# A nanobody interface on a Crinkler domain protein

The target, a Crinkler effector N-terminal domain-containing protein from Gigasporaceae, has this sequence: MAIINLNCVVSGRNPENKTFTIEISNDKKYKLLKHVVKERLAPLFDSIPSTQIILRSSPNNGPIFKPMIRIPKDFTTSPDENGVHIYVDPKKLIFFICIM

The binder, a nanobody, starts as: QVQLQESGGGLVQPGGSLRLSCTASESSYSPFRMGWYRQISGKERELVARIMIGGSETDYSDSVKGRFTITRDNTKNTVYLQMNSLKRGDTAVYYCNAFLIGSDDYADIWGQGTQVTVSS

Residues are numbered sequentially along each chain, not by an antibody scheme. The site is a target helix bearing Leu32, His35, Val36, Glu39 and Arg40, with an adjacent strand and the loop residue Lys28. All three of the binder's variable loops, CDR1 to CDR3, reach it. Every structure and effect on binding here comes from computation, not experiment. Each design is compared with the parent sequence, the best one so far.

## CDR3 and the helix

Once tyrosine stands in place of the binder's Ile101, predicted affinity is lower. The isoleucine packs against target Lys28, Leu32 and Val36. The variant has no reliable pose, so contacts cannot explain the loss, and the parent sequence stays.

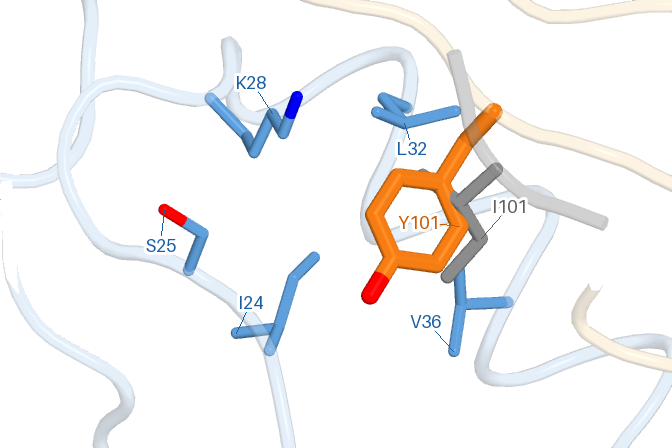
Tyrosine in place of Ile101 near target Lys28, Leu32 and Val36, with the old side chain gray, the new one orange and target residues blue. These views use one predicted model apiece and draw its polar contacts as dashes; the description keeps to bonds found in a majority of the models.

Given leucine in place of Phe99, phenylalanine in place of Gly102 and threonine in place of Ser103, the model expects diminished binding. In the parent, Phe99 lies against target His35, Val36 and Glu39, Gly102 hydrogen-bonds through its backbone to Lys28, and Ser103 only grazes the target. The new pose is uncertain, and no change can be singled out. All are dropped.

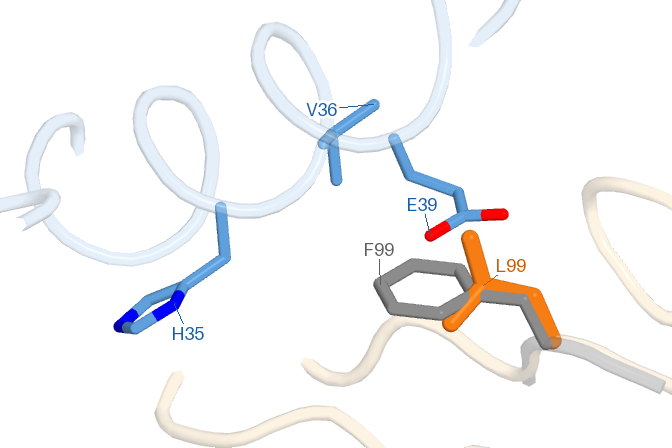
Leucine in place of Phe99, laid onto the parent's pose beside target His35, Val36 and Glu39.

In the design with leucine in place of Phe99 and isoleucine in place of Asp105, the binder's predicted hold is weaker. Asp105 only brushes target Leu32, and the variant cannot be placed reliably. Two discarded designs now share Leu99, which hints that the helix suits a broad ring here, though neither isolates it.

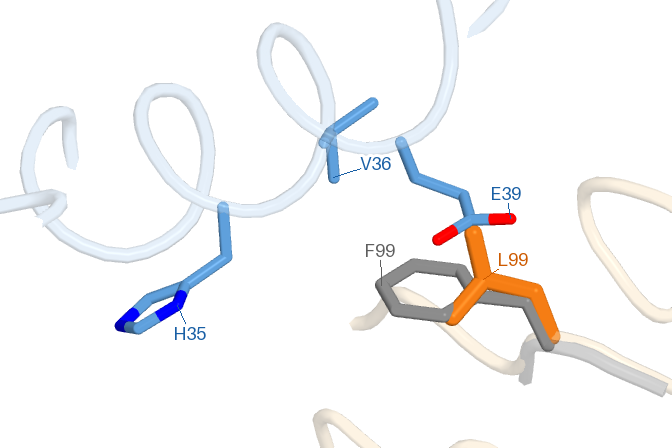
Leucine in place of Phe99, overlaid on the parent's pose with target His35, Val36 and Glu39.

## CDR2 and the charged surface

Alanine in place of Ile53, asparagine in place of Asp59 and serine in place of Gly102 probably leave the binder attached less tightly, by the model's estimate. The two CDR2 residues have little or no target contact to lose. Serine might restrict the backbone that reaches target Lys28, but without a dependable pose this is conjecture. The parent sequence stays.

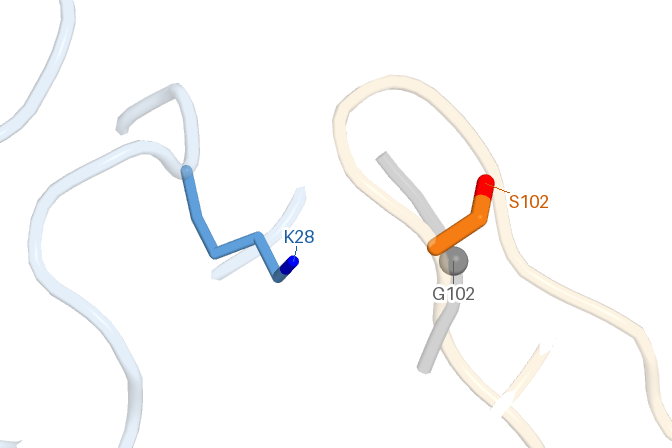
Serine in place of Gly102 near target Lys28.

For leucine in place of Arg33 and isoleucine in place of Met52, the computed verdict is unfavorable. The parent's Arg33 forms a salt bridge with target Glu39, and Met52 rests on target Arg40. Leucine cannot pair charges, and branched isoleucine is less pliable than methionine. Either could matter in this poorly defined complex, and neither is kept.

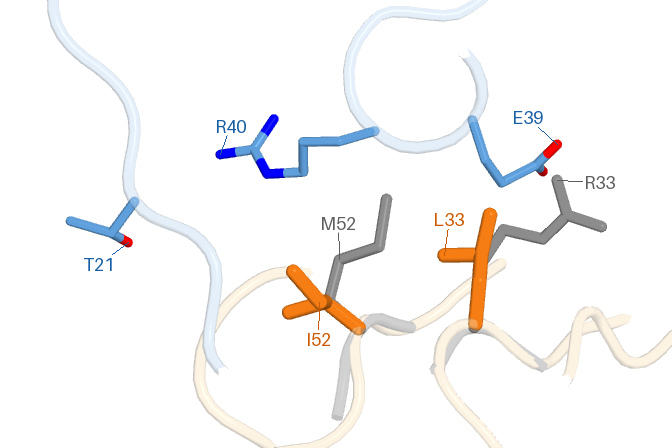
Leucine in place of Arg33 and isoleucine in place of Met52, laid onto the parent's pose near target Glu39 and Arg40.

With serine in place of Gly54, isoleucine in place of Glu57 and phenylalanine in place of Asp104, the binder is expected to bind less tightly. Gly54 hardly meets the target, but Glu57 and Asp104 form salt bridges with target Arg40 and Arg70. Removing both charges is a plausible cause, although no clear pose emerges. The design is set aside.

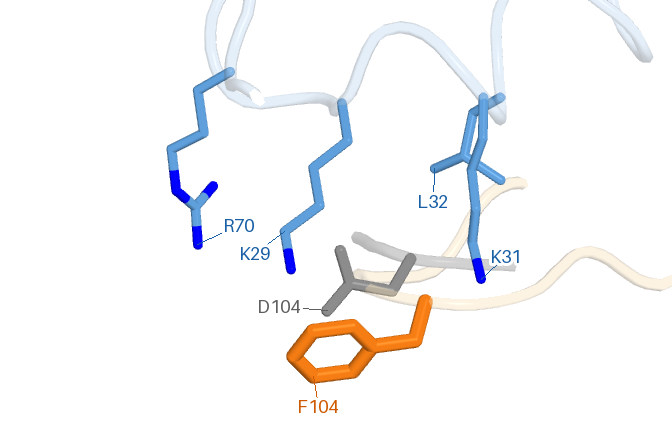
Phenylalanine in place of Asp104 near target Leu32 and Arg70.

Once aspartate is in place of both Gly55 and Glu57, predicted affinity is higher. Gly55 has no steady partner, whereas Asp55 hydrogen-bonds to Thr21 on the target strand. Asp57, though shorter than glutamate, keeps the salt bridge with target Arg40. The pair seems to add an anchor without giving one up, and this design becomes the parent sequence.

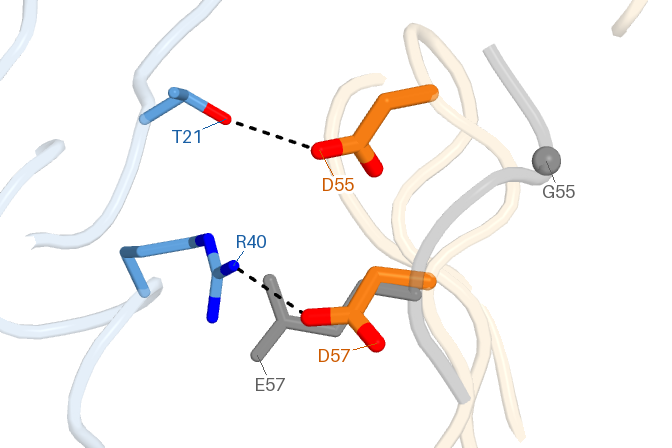
Aspartates in place of Gly55 and Glu57 near target Thr21 and Arg40, with the old binder laid onto the new pose.

## The strand beside the helix

Given arginine in place of Ser30, alanine in place of Leu100 and tyrosine in place of Ile101, the model expects improved binding. Ser30 has no lasting contact, but Arg30 packs on target Ile3 and forms a salt bridge with Glu23. Position 100 stays clear of the target. Ile101, in this parent, touches target Ile24 and Val36; Tyr101 also covers Lys28 and Leu32 and hydrogen-bonds to the side chain and backbone of Ser25.

Elsewhere, the binder's Asp55 now packs on target Thr21 and moves its hydrogen bond to that residue's backbone, while Phe32 leaves target Arg40 and Phe99 leaves Val36. All three changes enter the parent sequence and share the credit. Tyrosine alone fared worse in the starting binder, so its value apparently depends on the surrounding changes.

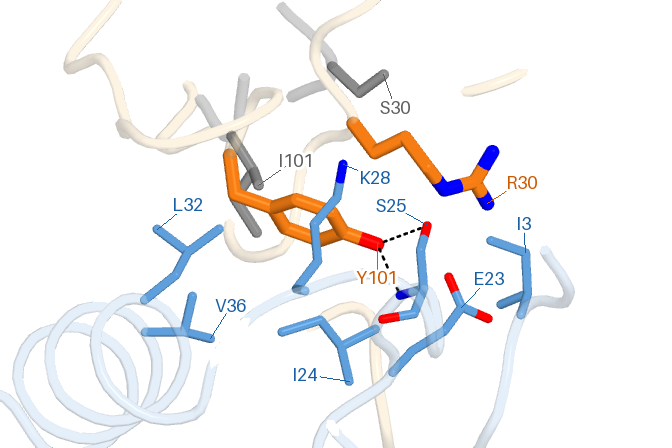
Arginine in place of Ser30 and tyrosine in place of Ile101, with target Ile3, Glu23, Ile24, Ser25, Leu32 and Val36.

In the design with aspartate in place of Gly54, tryptophan in place of Phe99 and aspartate in place of Tyr106, the predicted hold is far weaker. In the parent, Gly54 skims target Glu23, and both rings touch Glu39. The changes could therefore put two acids near acids and crowd the helix, but the pose is too uncertain to tell. None is retained.

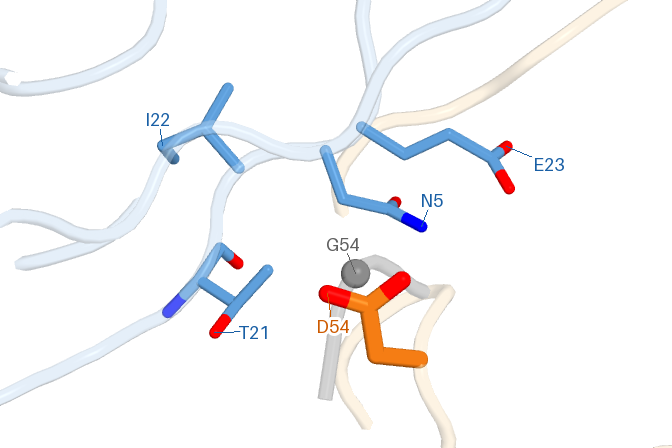
Aspartate in place of Gly54, laid onto the parent's pose near target Asn5, Thr21 and Glu23.

Histidine in place of Ile53, threonine in place of Asp55 and methionine in place of Tyr101 are predicted to leave the binder attached far less tightly. Ile53 makes only glancing contact. Threonine, however, cannot reproduce the salt bridge that Asp55 now makes with target Arg40, and methionine lacks a hydroxyl for Ser25. No trustworthy pose results, perhaps because two anchors go at once. The parent sequence stays.

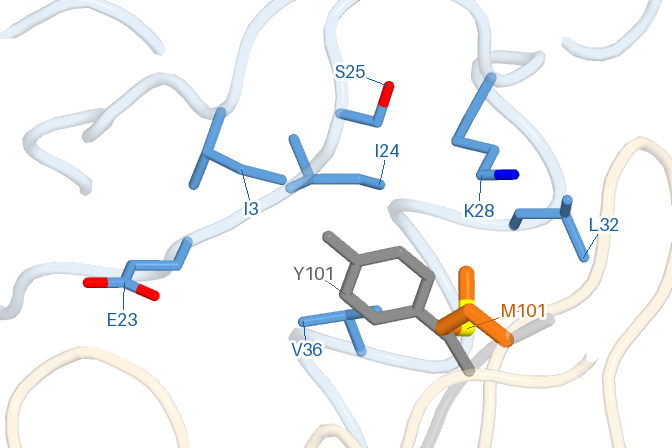
Methionine in place of Tyr101 among target Ile24, Ser25, Lys28, Leu32 and Val36.

For aspartate in place of Gly54 and serine in place of Tyr106, the computed verdict is strongly unfavorable. Serine offers little to replace the ring's packing on target His35 and Glu39, and Asp54 may again be repelled by Glu23. The variant has no settled pose to separate these explanations, and it is discarded.

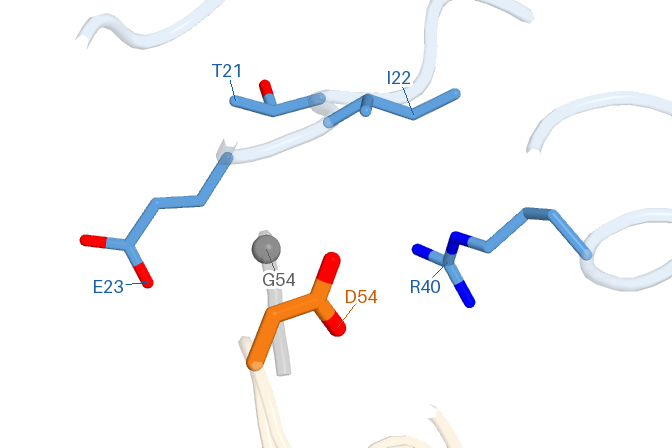
Aspartate in place of Gly54 near target Thr21, Glu23 and Arg40.

With isoleucine in place of Gly54 and glycine in place of Asp55, the binder is expected to bind much less tightly. Glycine removes the side chain that engages target Thr21 and Arg40, while isoleucine adds bulk where Gly54 passes close to the strand. Both are possible causes, since the binder's placement is unresolved. Neither change is carried forward.

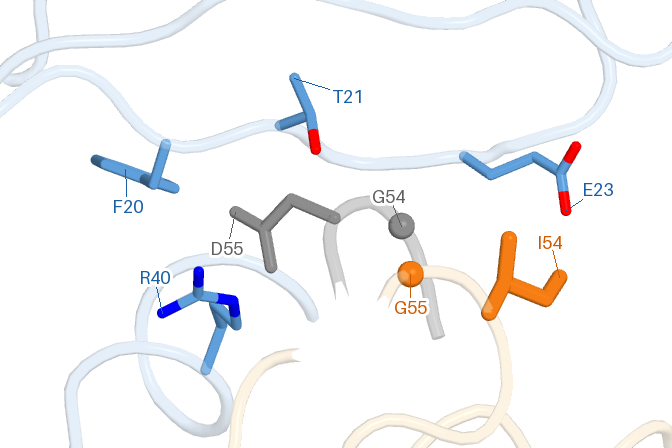
Isoleucine in place of Gly54 and glycine in place of Asp55 near target Thr21, Glu23 and Arg40.

## Along the helix from Leu32 to Arg40

Once valine is in place of the binder's Tyr106, predicted affinity is higher. Valine still packs on target His35 but no longer reaches Glu39, and Gly102 loses its backbone hydrogen bond to target Lys28. These contacts do not explain the gain, though a compact nonpolar group evidently suffices here. This design becomes the parent sequence.

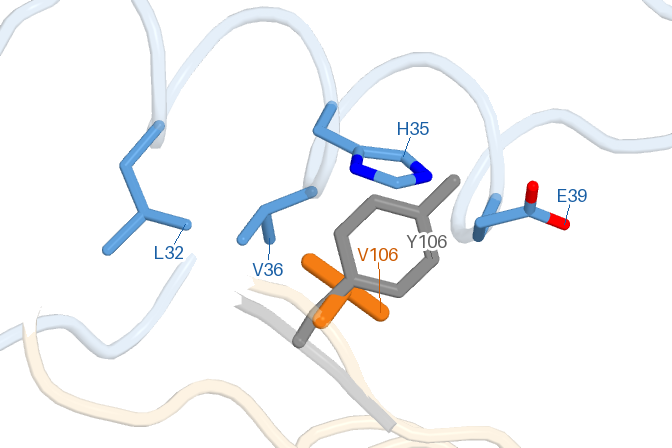
Valine in place of Tyr106 beside target His35 and Glu39.

Given glycine in place of Asp104, the model expects essentially unaltered binding. The aspartate's early salt bridge with target Arg70 is absent in this parent, and either residue merely grazes target Leu32. There seems to be little to lose, and the parent sequence keeps Asp104.

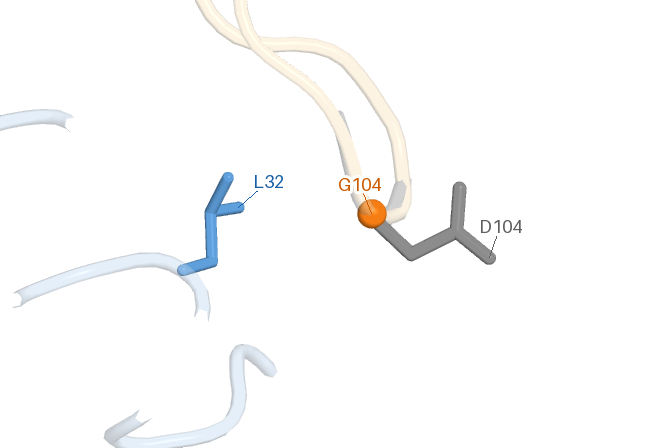
Glycine in place of Asp104 near target Leu32.

In the design with leucine in place of the binder's Phe32, the predicted hold is far weaker. The ring spans target Val36 and Glu39, whereas leucine reaches only Val36. The binder's Tyr101 also loses Val36, and its Arg50 loses a hydrogen bond to the backbone of target Ala42. The ring therefore appears to support contacts beyond its own, and it stays.

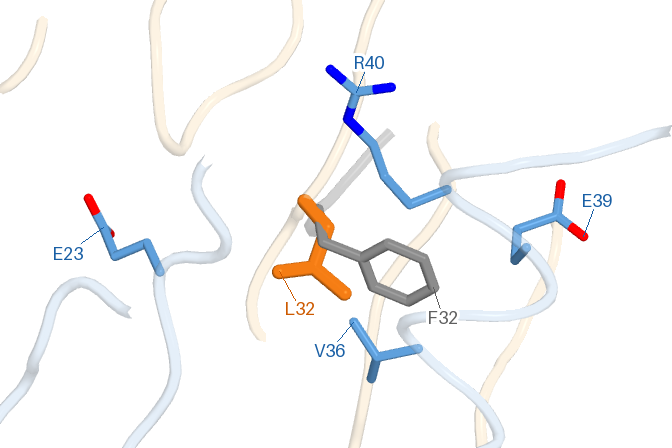
Leucine in place of the binder's Phe32 near target Val36 and Glu39.

Glycine in place of Asp55 probably leaves the binder attached less tightly, according to the model. The packing and hydrogen bond at target Thr21 and the salt bridge with Arg40 give way to a faint touch on Thr21. Made alone, this change shows that the aspartate contributes, likely by linking strand and helix. Asp55 is retained.

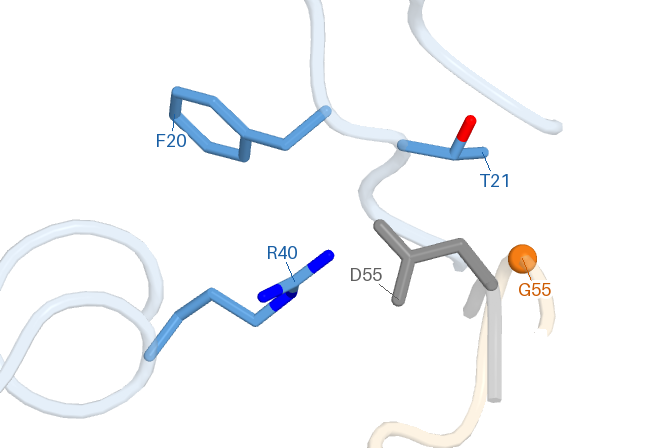
Glycine in place of Asp55 near target Thr21 and Arg40.

## What the target asks of a binder

The best design carries Arg30, Asp55, Asp57, Ala100, Tyr101 and Val106. It has a confidently modelled interface and is predicted to bind far better than the starting binder.

Its sequence is: QVQLQESGGGLVQPGGSLRLSCTASESSYRPFRMGWYRQISGKERELVARIMIGDSDTDYSDSVKGRFTITRDNTKNTVYLQMNSLKRGDTAVYYCNAFAYGSDDVADIWGQGTQVTVSS

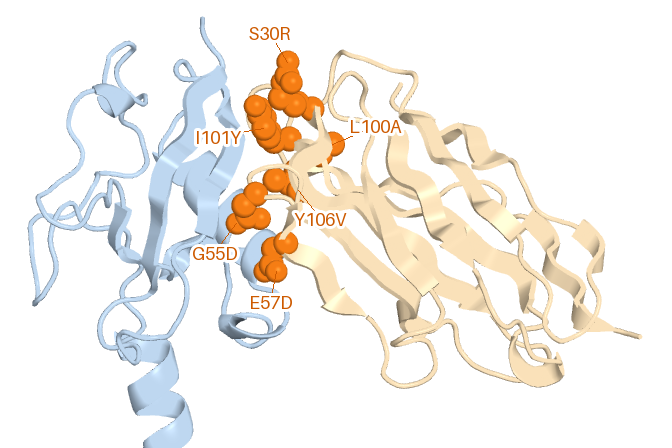
The final complex, with the target pale blue, the binder pale orange and side chains that differ from the start as orange spheres.

The predictions favor nonpolar cover along the helix: an aromatic ring at binder position 32 over target Val36 and Glu39, and valine at 106 against His35. In the improved background, tyrosine at 101 suits the region between helix and strand, packing on Ile24, Leu32 and Val36 while bonding to Ser25.

Around this core they favor matched charges, with aspartates at binder positions 55 and 57 facing target Arg40 and arginine at 30 facing Glu23. The binder's Arg33 and Arg50 bond to target backbone, Met52 packs on Arg40 and Phe99 on Glu39. Position 104 can do without its side chain.

The clearest changes to avoid are leucine in place of the binder's Phe32 and loss of Asp55. Replacing Gly54, Phe99 or Gly102, or placing a small polar residue at 106, also accompanies weaker predicted binding, but only in combination with other changes, so those cautions are less certain.